Biochemist: What surface does the binder cover?

Structural biologist: A mostly helical face, with methionines and aromatic residues flanked by arginines. The target is a guanosine polyphosphate pyrophosphohydrolase/synthetase, possibly one domain of it, from Olavius algarvensis associated proteobacterium Delta 3. Every structure and outcome here is a prediction, with no measured affinity behind it.

Biochemist: The target sequence is: MISWSRETYLRAYRFAAEAHRGQVTPGTDRPVIVHSTMVAMEIITVLSNEPGWNGNLAIQCALLHPVLENTDIRYDQLDAHFGRDVADGVQALSHNYDIKNRKQRIIDAARRIRTQPLEVWMVELADRIVNLLPPPPPWSMEKIAEYEQESKFILRNLGKANPFLSRRLSRRIANYTTGVIQEKENVS

The starting 66-residue minibinder, our first template for mutation, is: MDNFEKFMEELFDYLEEAKEKEGKLTADNLLDLLHEFIEKKGEEVVGLVEEYALDIYKMIQKIAKE

The predicted pose of the binder on its target:
């Protein structure tokens, strides 16, 4: 039995695509809407193999997760279009930039995500999996190491939500750091 | 229609080459290959994903059940 609908997917997709028109994921040339679709693919794979999930919640949060952080769309607009559960999930997935220290901002987001249904935790896992797609951005070794530590923190704090996504995130972290070291050595 | 068929044919060929090389595709390998394929297509994929989302995800579902 399918726990999500084409109509629900397309409504969220179209809203996100319009809101993100012309935007790319930082550090890549990937359009934000393509990024969100890749996150949704992770989620759909889980939903296809595991019963019991609120598939519409998971799908909508996956497709909409960057909207509050990266556009002029506000919480009340999400609530009006998609309902409170979706708006709360997307808000939890969004960083609070009033917190200036990045490490504290990541900790804050994880704490807020942990108050949400496990579907929202899965979206954060899937988002980090997609962000760790090789090759890494042209960052300094220090920034790459910081990103790796953030990813391990996310895995540690949210990974219990889903074993399949946890295993994928763990491998993406390992492959990301190994690949970066090899590329830096080859260039040097 | 022609764009969708071309996209699906290219994706199918990509996955078939990987399957021949690896022996079989698990859900994990499939997701890695899909992400890599979509990354290569970039903006070209945006309209196709909107129009044919369920067809792509049905293929994912069939392959992911292993």
């Amino acid at each position: 039995m399918i726990s999500w609908s084409r109509e629900t997917y397309l409504r969220a997709y179209r809203f996100a695509a319009e809101a993100h028109r012309g935007q790319v994921t930082p550090g890549t040339d990937r359009p934000v809407i393509v990024h969100s679709t890749m996150v949704a693919m992770e989620i759909i794979t889980v939903l296809s193999n595991e019963p019991g999930w609120n598939g519409n919640l998971a799908i909508q949060c996956a497709l909409l997760h960057p909207v509050l952080e990266n556009t002029d769309i506000r919480y009340d607009q999400l609530d009006a279009h998609f309902g409170r559960d979706v708006a709360d999930g997307v808000q939890a997935l969004s960083h609070n930039y009033d917190i200036k220290n990045r490490k504290q901002r990541i900790i804050d987001a994880a704490r807020r995500i942990r108050t949400q249904p496990l579907e929202v935790w899965m979206v954060e896992l899937a988002d980090r999996i997609v962000n760790l797609l090789p090759p890494p951005p042209p960052w300094s070794m220090e920034k790459i190491a910081e990103y790796e530590q953030e990813s391990k923190f996310i895995l540690r704090n949210l990974g219990k939500a889903n074993p399949f996504l946890s295993r994928r995130l763990s491998r993406r972290i390992a492959n990301y750091t190994t690949g970066v070291i090899q590329e830096k050595e080859n260039v040097s | 229609m022609d764009n969708f068929e071309k996209f699906m044919e290219e994706l199918f060929d990509y996955l078939e080459e990987a399957k021949e090389k690896e022996g079989k595709l698990t859900a994990d390998n499939l997701l890695d290959l899909l992400h890599e394929f979509i990354e290569k297509k970039g903006e070209e994929v945006v309209g196709l994903v909107e129009e044919y989302a369920l067809d792509i995800y049905k293929m994912i579902q069939k392959i992911a059940k292993e």

Does Ile38Met improve recognition of the target?

Structural biologist: Yes, predicted recognition improves. On the binder's second helix, Ile38 touches target Met38 and Met41. Methionine keeps both and reaches target Val34 and Thr37, probably because it is longer and more flexible. This mutant becomes the template.

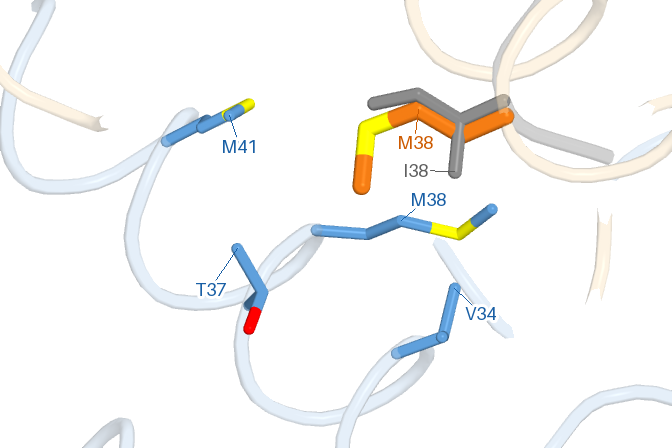
Ile38Met, with the old side chain gray, the new one orange, and target Val34, Thr37, Met38 and Met41 blue. Only one of the repeated predictions is pictured each time, with dashes for its possible hydrogen bonds; the text counts only contacts that most of the models share.

Biochemist: Does Leu31Asn+Leu54Met+Tyr57Gln make a better or worse binder?

Structural biologist: A far worse one in the predictions, so the template stays. Binder Leu31 nestles among target Met41, Thr45 and Phe164, while Leu54 and Tyr57 meet target Trp4 and Ile44. The mutant cannot be placed reliably. Lost hydrophobic packing is plausible, but no single mutation can be blamed.

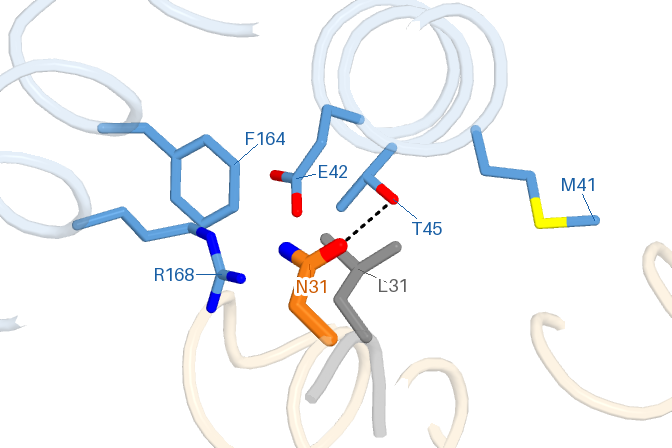
Leu31Asn beside target Met41, Thr45 and Phe164.

Biochemist: Any binding penalty from Leu34Phe?

Structural biologist: Yes, a predicted penalty, so leucine stays. Either side chain touches target Met41. Binder Tyr57 gains contact with that methionine while binder Met38 loses target Thr37, suggesting that the ring shifts the surrounding packing.

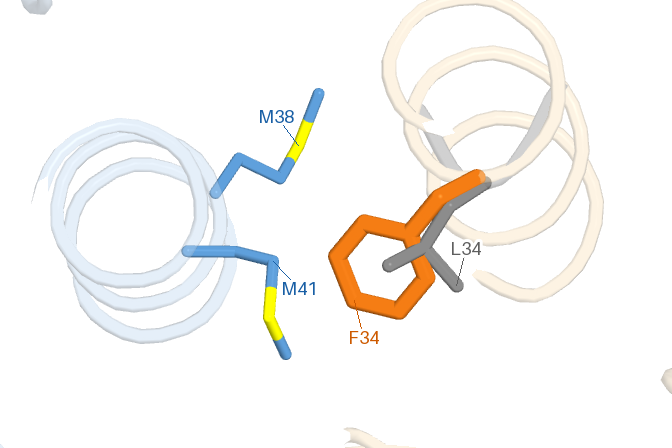
Leu34Phe beside target Met38 and Met41.

Biochemist: Tell me whether His35Phe binds better or worse than the template.

Structural biologist: Far worse, as modelled, and it is dropped. Binder His35 hydrogen-bonds to the backbone of target Met38 and lies against target Glu42 and Leu133. Phenylalanine cannot make that bond, which may matter in this template, though the mutant's placement is too uncertain to tell.

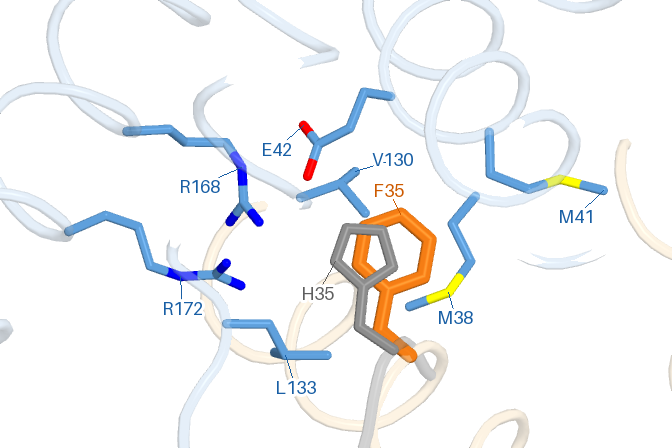
His35Phe near target Met38, Glu42 and Leu133.

Biochemist: Does Val45Gly+Ala53Lys still hold onto the target as well?

Structural biologist: No, its predicted hold is far weaker, and the template stands. Binder Val45, in a loop, touches target Val34, and binder Ala53 touches target Tyr9. No dependable arrangement emerges afterward. Glycine may loosen the loop, or lysine may crowd the tyrosine.

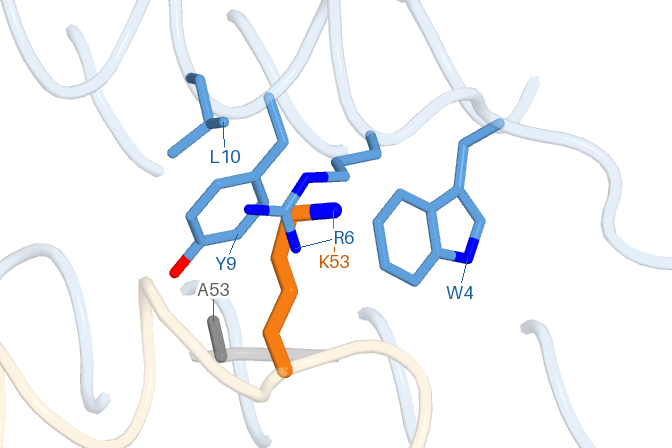
Ala53Lys near target Trp4, Arg6, Tyr9 and Leu10.

Biochemist: Does Val46Asp improve recognition?

Structural biologist: No, predicted recognition worsens, so the template is unchanged. Binder Val46 rests on target Pro31 and Ile33, and its backbone hydrogen-bonds to target Tyr13. A charge may suit that nonpolar setting poorly, but the new contacts cannot be assigned.

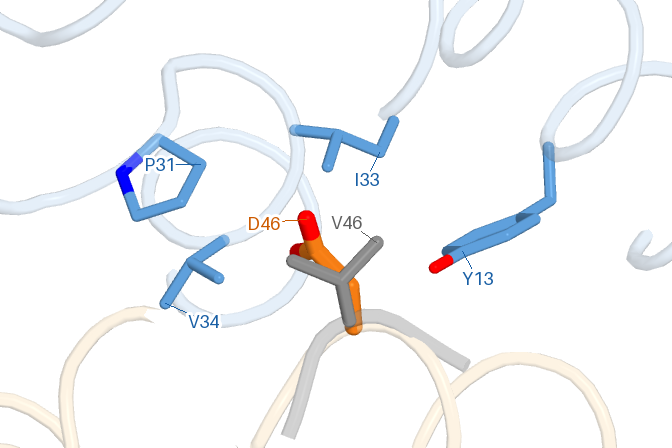
Val46Asp near target Tyr13, Pro31 and Ile33.

Biochemist: Is His35Trp+Asp55Glu a better or worse binder?

Structural biologist: Far worse by computation, and neither mutation is kept. Binder His35 sits against target Met38, Glu42 and Leu133, whereas binder Asp55 only grazes target Arg6. That makes the bulky tryptophan the likelier culprit, without a trustworthy complex to confirm it.

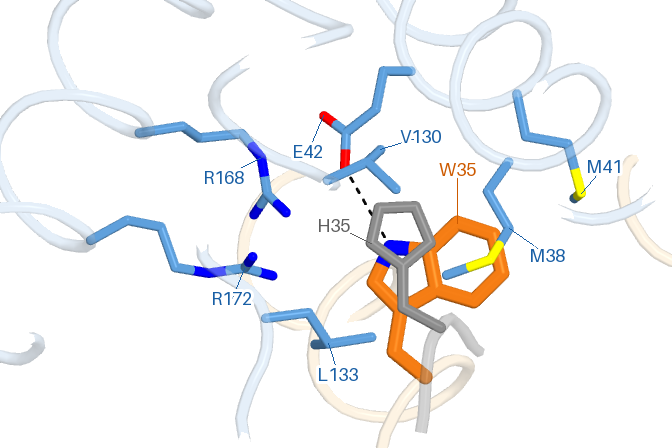
His35Trp near target Met38, Glu42 and Leu133.

Biochemist: Any binding penalty from Leu54Phe+Gln61Glu?

Structural biologist: None; it's a predicted bonus, and this becomes the template. On the binder's third helix, Phe54 keeps target Trp4 and adds target Arg6, both good partners for an aromatic ring. Binder Glu61 settles against target Ser48, which glutamine only brushes. Either mutation could be responsible.

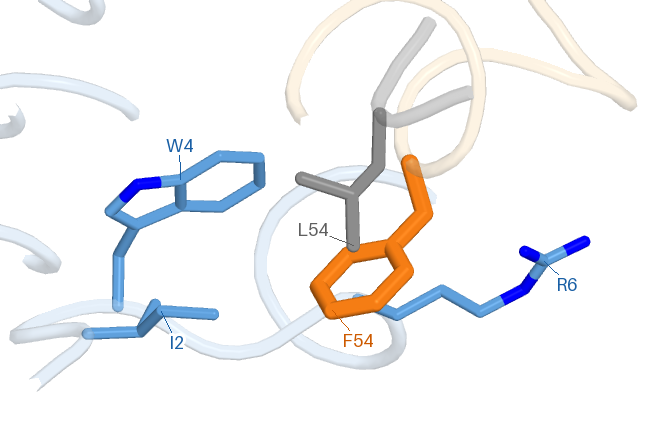
Leu54Phe beside target Ile2, Trp4 and Arg6.

Biochemist: Tell me how Asp32Asn+Phe54Gln+Tyr57Lys compares with the template.

Structural biologist: Predicted binding is far worse, so it is discarded. Binder Asp32 forms salt bridges with target Arg168, Arg171 and Arg172, and the two binder rings cover target Trp4. The mutant has no convincing fit, perhaps because it gives up both charge pairing and aromatic packing.

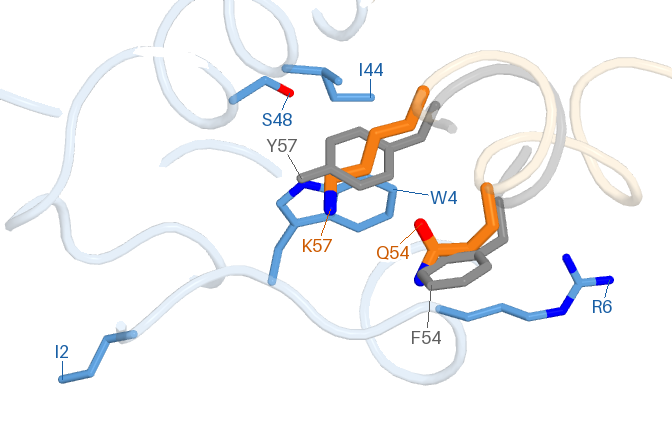
Tyr57Lys+Phe54Gln near target Trp4, Arg6 and Ile44.

Biochemist: Does His35Phe+Tyr52Leu hold on as well as before?

Structural biologist: Yes, it is expected to hold even better, and becomes the template. Binder Phe35 gives up histidine's hydrogen bonds, keeps its packing and adds target Met41. Binder Leu52 skims that same methionine, where tyrosine has no steady contact. Since His35Phe alone fares badly on an earlier template, its effect seems to depend on Leu52 or the intervening mutations. The contacts don't show why.

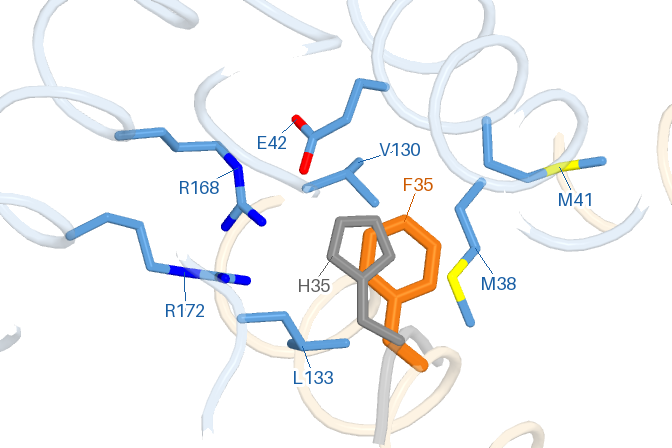
His35Phe near target Met38, Met41, Glu42 and Leu133.

Biochemist: Does Leu31Gln+Ala53Phe+Glu61Tyr improve recognition?

Structural biologist: No, predicted recognition worsens sharply, and the template stays. Glutamine puts a polar group where binder Leu31 meets target Met41 and Phe164, and phenylalanine may not fit where binder Ala53 meets target Trp4 and Tyr9. Binder Glu61 only grazes target Ser48 in this template. The mutant's own contacts are unresolved.

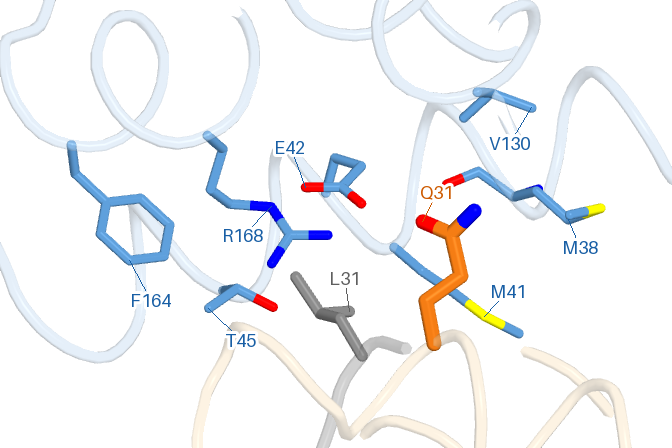
Leu31Gln near target Met41, Thr45 and Phe164.

Biochemist: Does Glu50Leu+Tyr57Leu make a better or worse binder?

Structural biologist: A far worse one, as computed, so neither is adopted. Binder Glu50 pairs with target Arg14, and binder Tyr57 spans target Ile2, Trp4, Ile44 and Ser48. Leucine offers neither the charge nor the broad ring, which may explain why no clear binding mode appears.

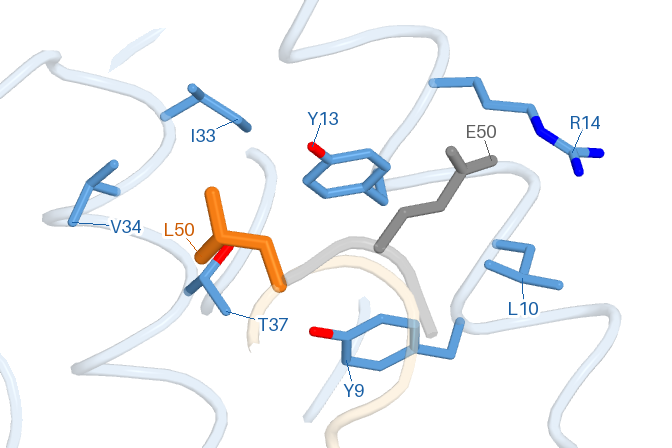
Glu50Leu near target Leu10, Tyr13 and Arg14.

Biochemist: Any penalty from Asp28Glu+Ile56Leu+Ile60Leu?

Structural biologist: None; predicted binding gains, and all three enter the template. Binder Glu28 keeps the salt bridges to target Arg168 and Arg171, trading a backbone hydrogen bond for packing against target Phe164 and Arg168. Binder Leu56 still touches target Met41, and binder Leu60 adds target Ile44. Longer reach and altered branching may both help.

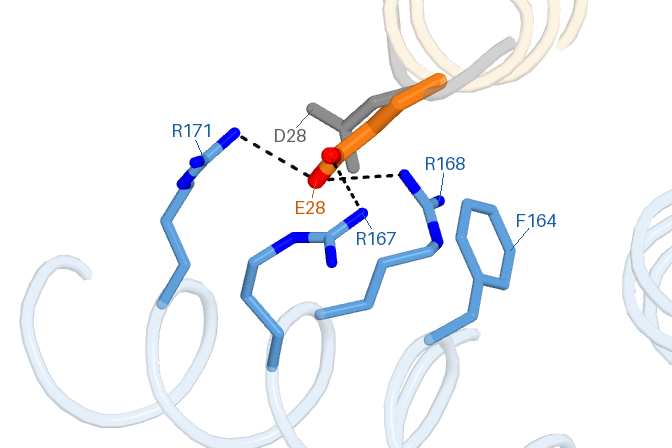
Asp28Glu near target Phe164, Arg168 and Arg171.

Biochemist: Tell me whether Glu28Tyr+Leu52Trp binds better or worse.

Structural biologist: Far worse in the model, so the template stands. Binder Tyr28 keeps the packing and hydrogen-bonds to target Arg167, but the salt bridges disappear. Binder Trp52 touches target Met41, as leucine does. The lost charge is a likely cause, though tryptophan's bulk could contribute.

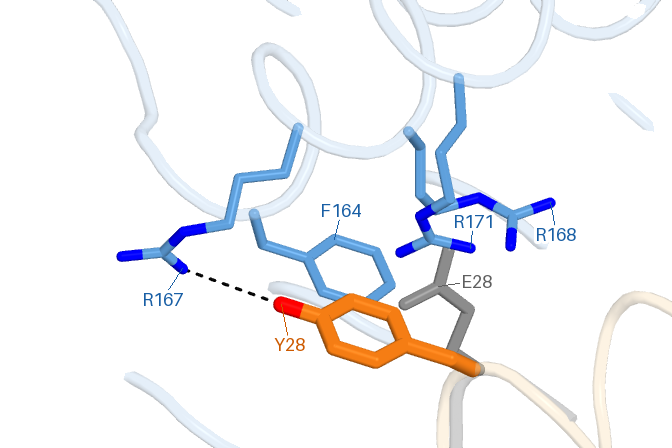
Glu28Tyr near target Phe164, Arg167, Arg168 and Arg171.

Biochemist: Does Val46Asp+Ala64Lys still hold on as well?

Structural biologist: Yes, even better by prediction, making it the template. Binder Lys64 hydrogen-bonds to the backbone of target Ser48, where alanine has no steady contact, and binder Glu61 also bonds to that serine. Binder Asp46 keeps target Pro31, valine's only partner in this template. That changed setting may make the previously harmful aspartate tolerable, or lysine may outweigh its cost.

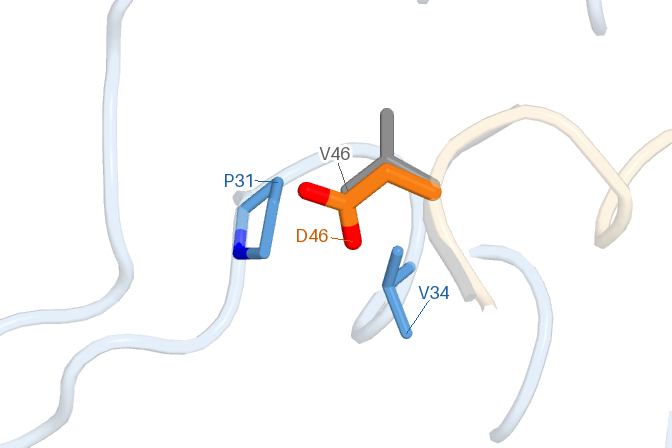
Val46Asp beside target Pro31 and Val34.

Biochemist: Does Leu31Ile+Ala53Gly improve recognition?

Structural biologist: No, modelled recognition worsens, and both are dropped. Binder Ile31 loses target Thr45, binder Gly53 hardly reaches target Tyr9, and binder Phe54 loses target Tyr9 and Leu10. Isoleucine's branching may fit less well, and glycine may loosen the helix.

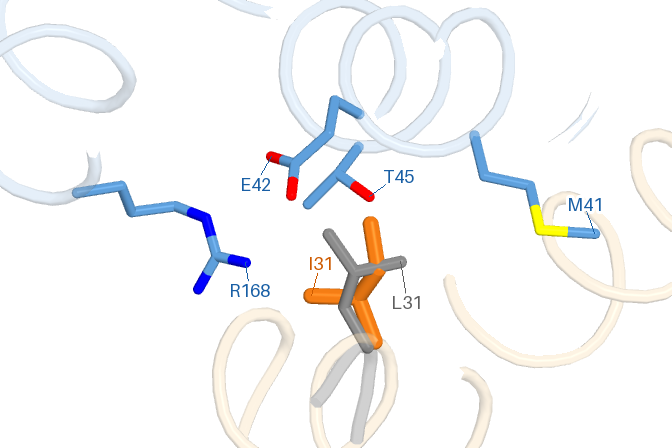
Leu31Ile beside target Met41, Glu42 and Thr45.

Biochemist: Which design is best overall?

Structural biologist: The one carrying Asp28Glu+His35Phe+Ile38Met+Val46Asp+Tyr52Leu+Leu54Phe+Ile56Leu+Ile60Leu+Gln61Glu+Ala64Lys. It is predicted to bind far better than the start, with a confidently modelled interface.

Its sequence is: MDNFEKFMEELFDYLEEAKEKEGKLTAENLLDLLFEFMEKKGEEVDGLVEELAFDLYKMLEKIKKE

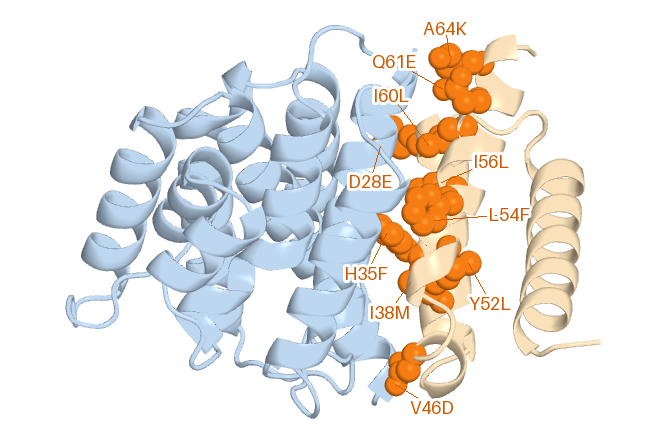
The final complex, with the target pale blue, the binder pale orange and side chains that differ from the start as orange spheres.

Biochemist: What does this target want from a binder?

Structural biologist: The predictions favor a hydrophobic centre around target Met41, supplied by binder Leu31, Leu34, Phe35, Met38, Leu52 and Leu56. They favor aromatic rings at binder positions 54 and 57 over target Trp4, with a small alanine at 53. Around the edge, they favor acids at binder positions 28, 32 and 50 facing target arginines, and hydrogen-bonding side chains at 61 and 64 beside target Ser48.

They disfavor removing those acids or rings and, in the binder, polar residues at 31, phenylalanine at 34, and either bulk or glycine at 53. Most of these preferences come from combined mutations, so individual contributions are inferred. Binder Phe35 and Asp46 need particular care, since each is disfavored alone on an earlier template yet belongs to a favored combination.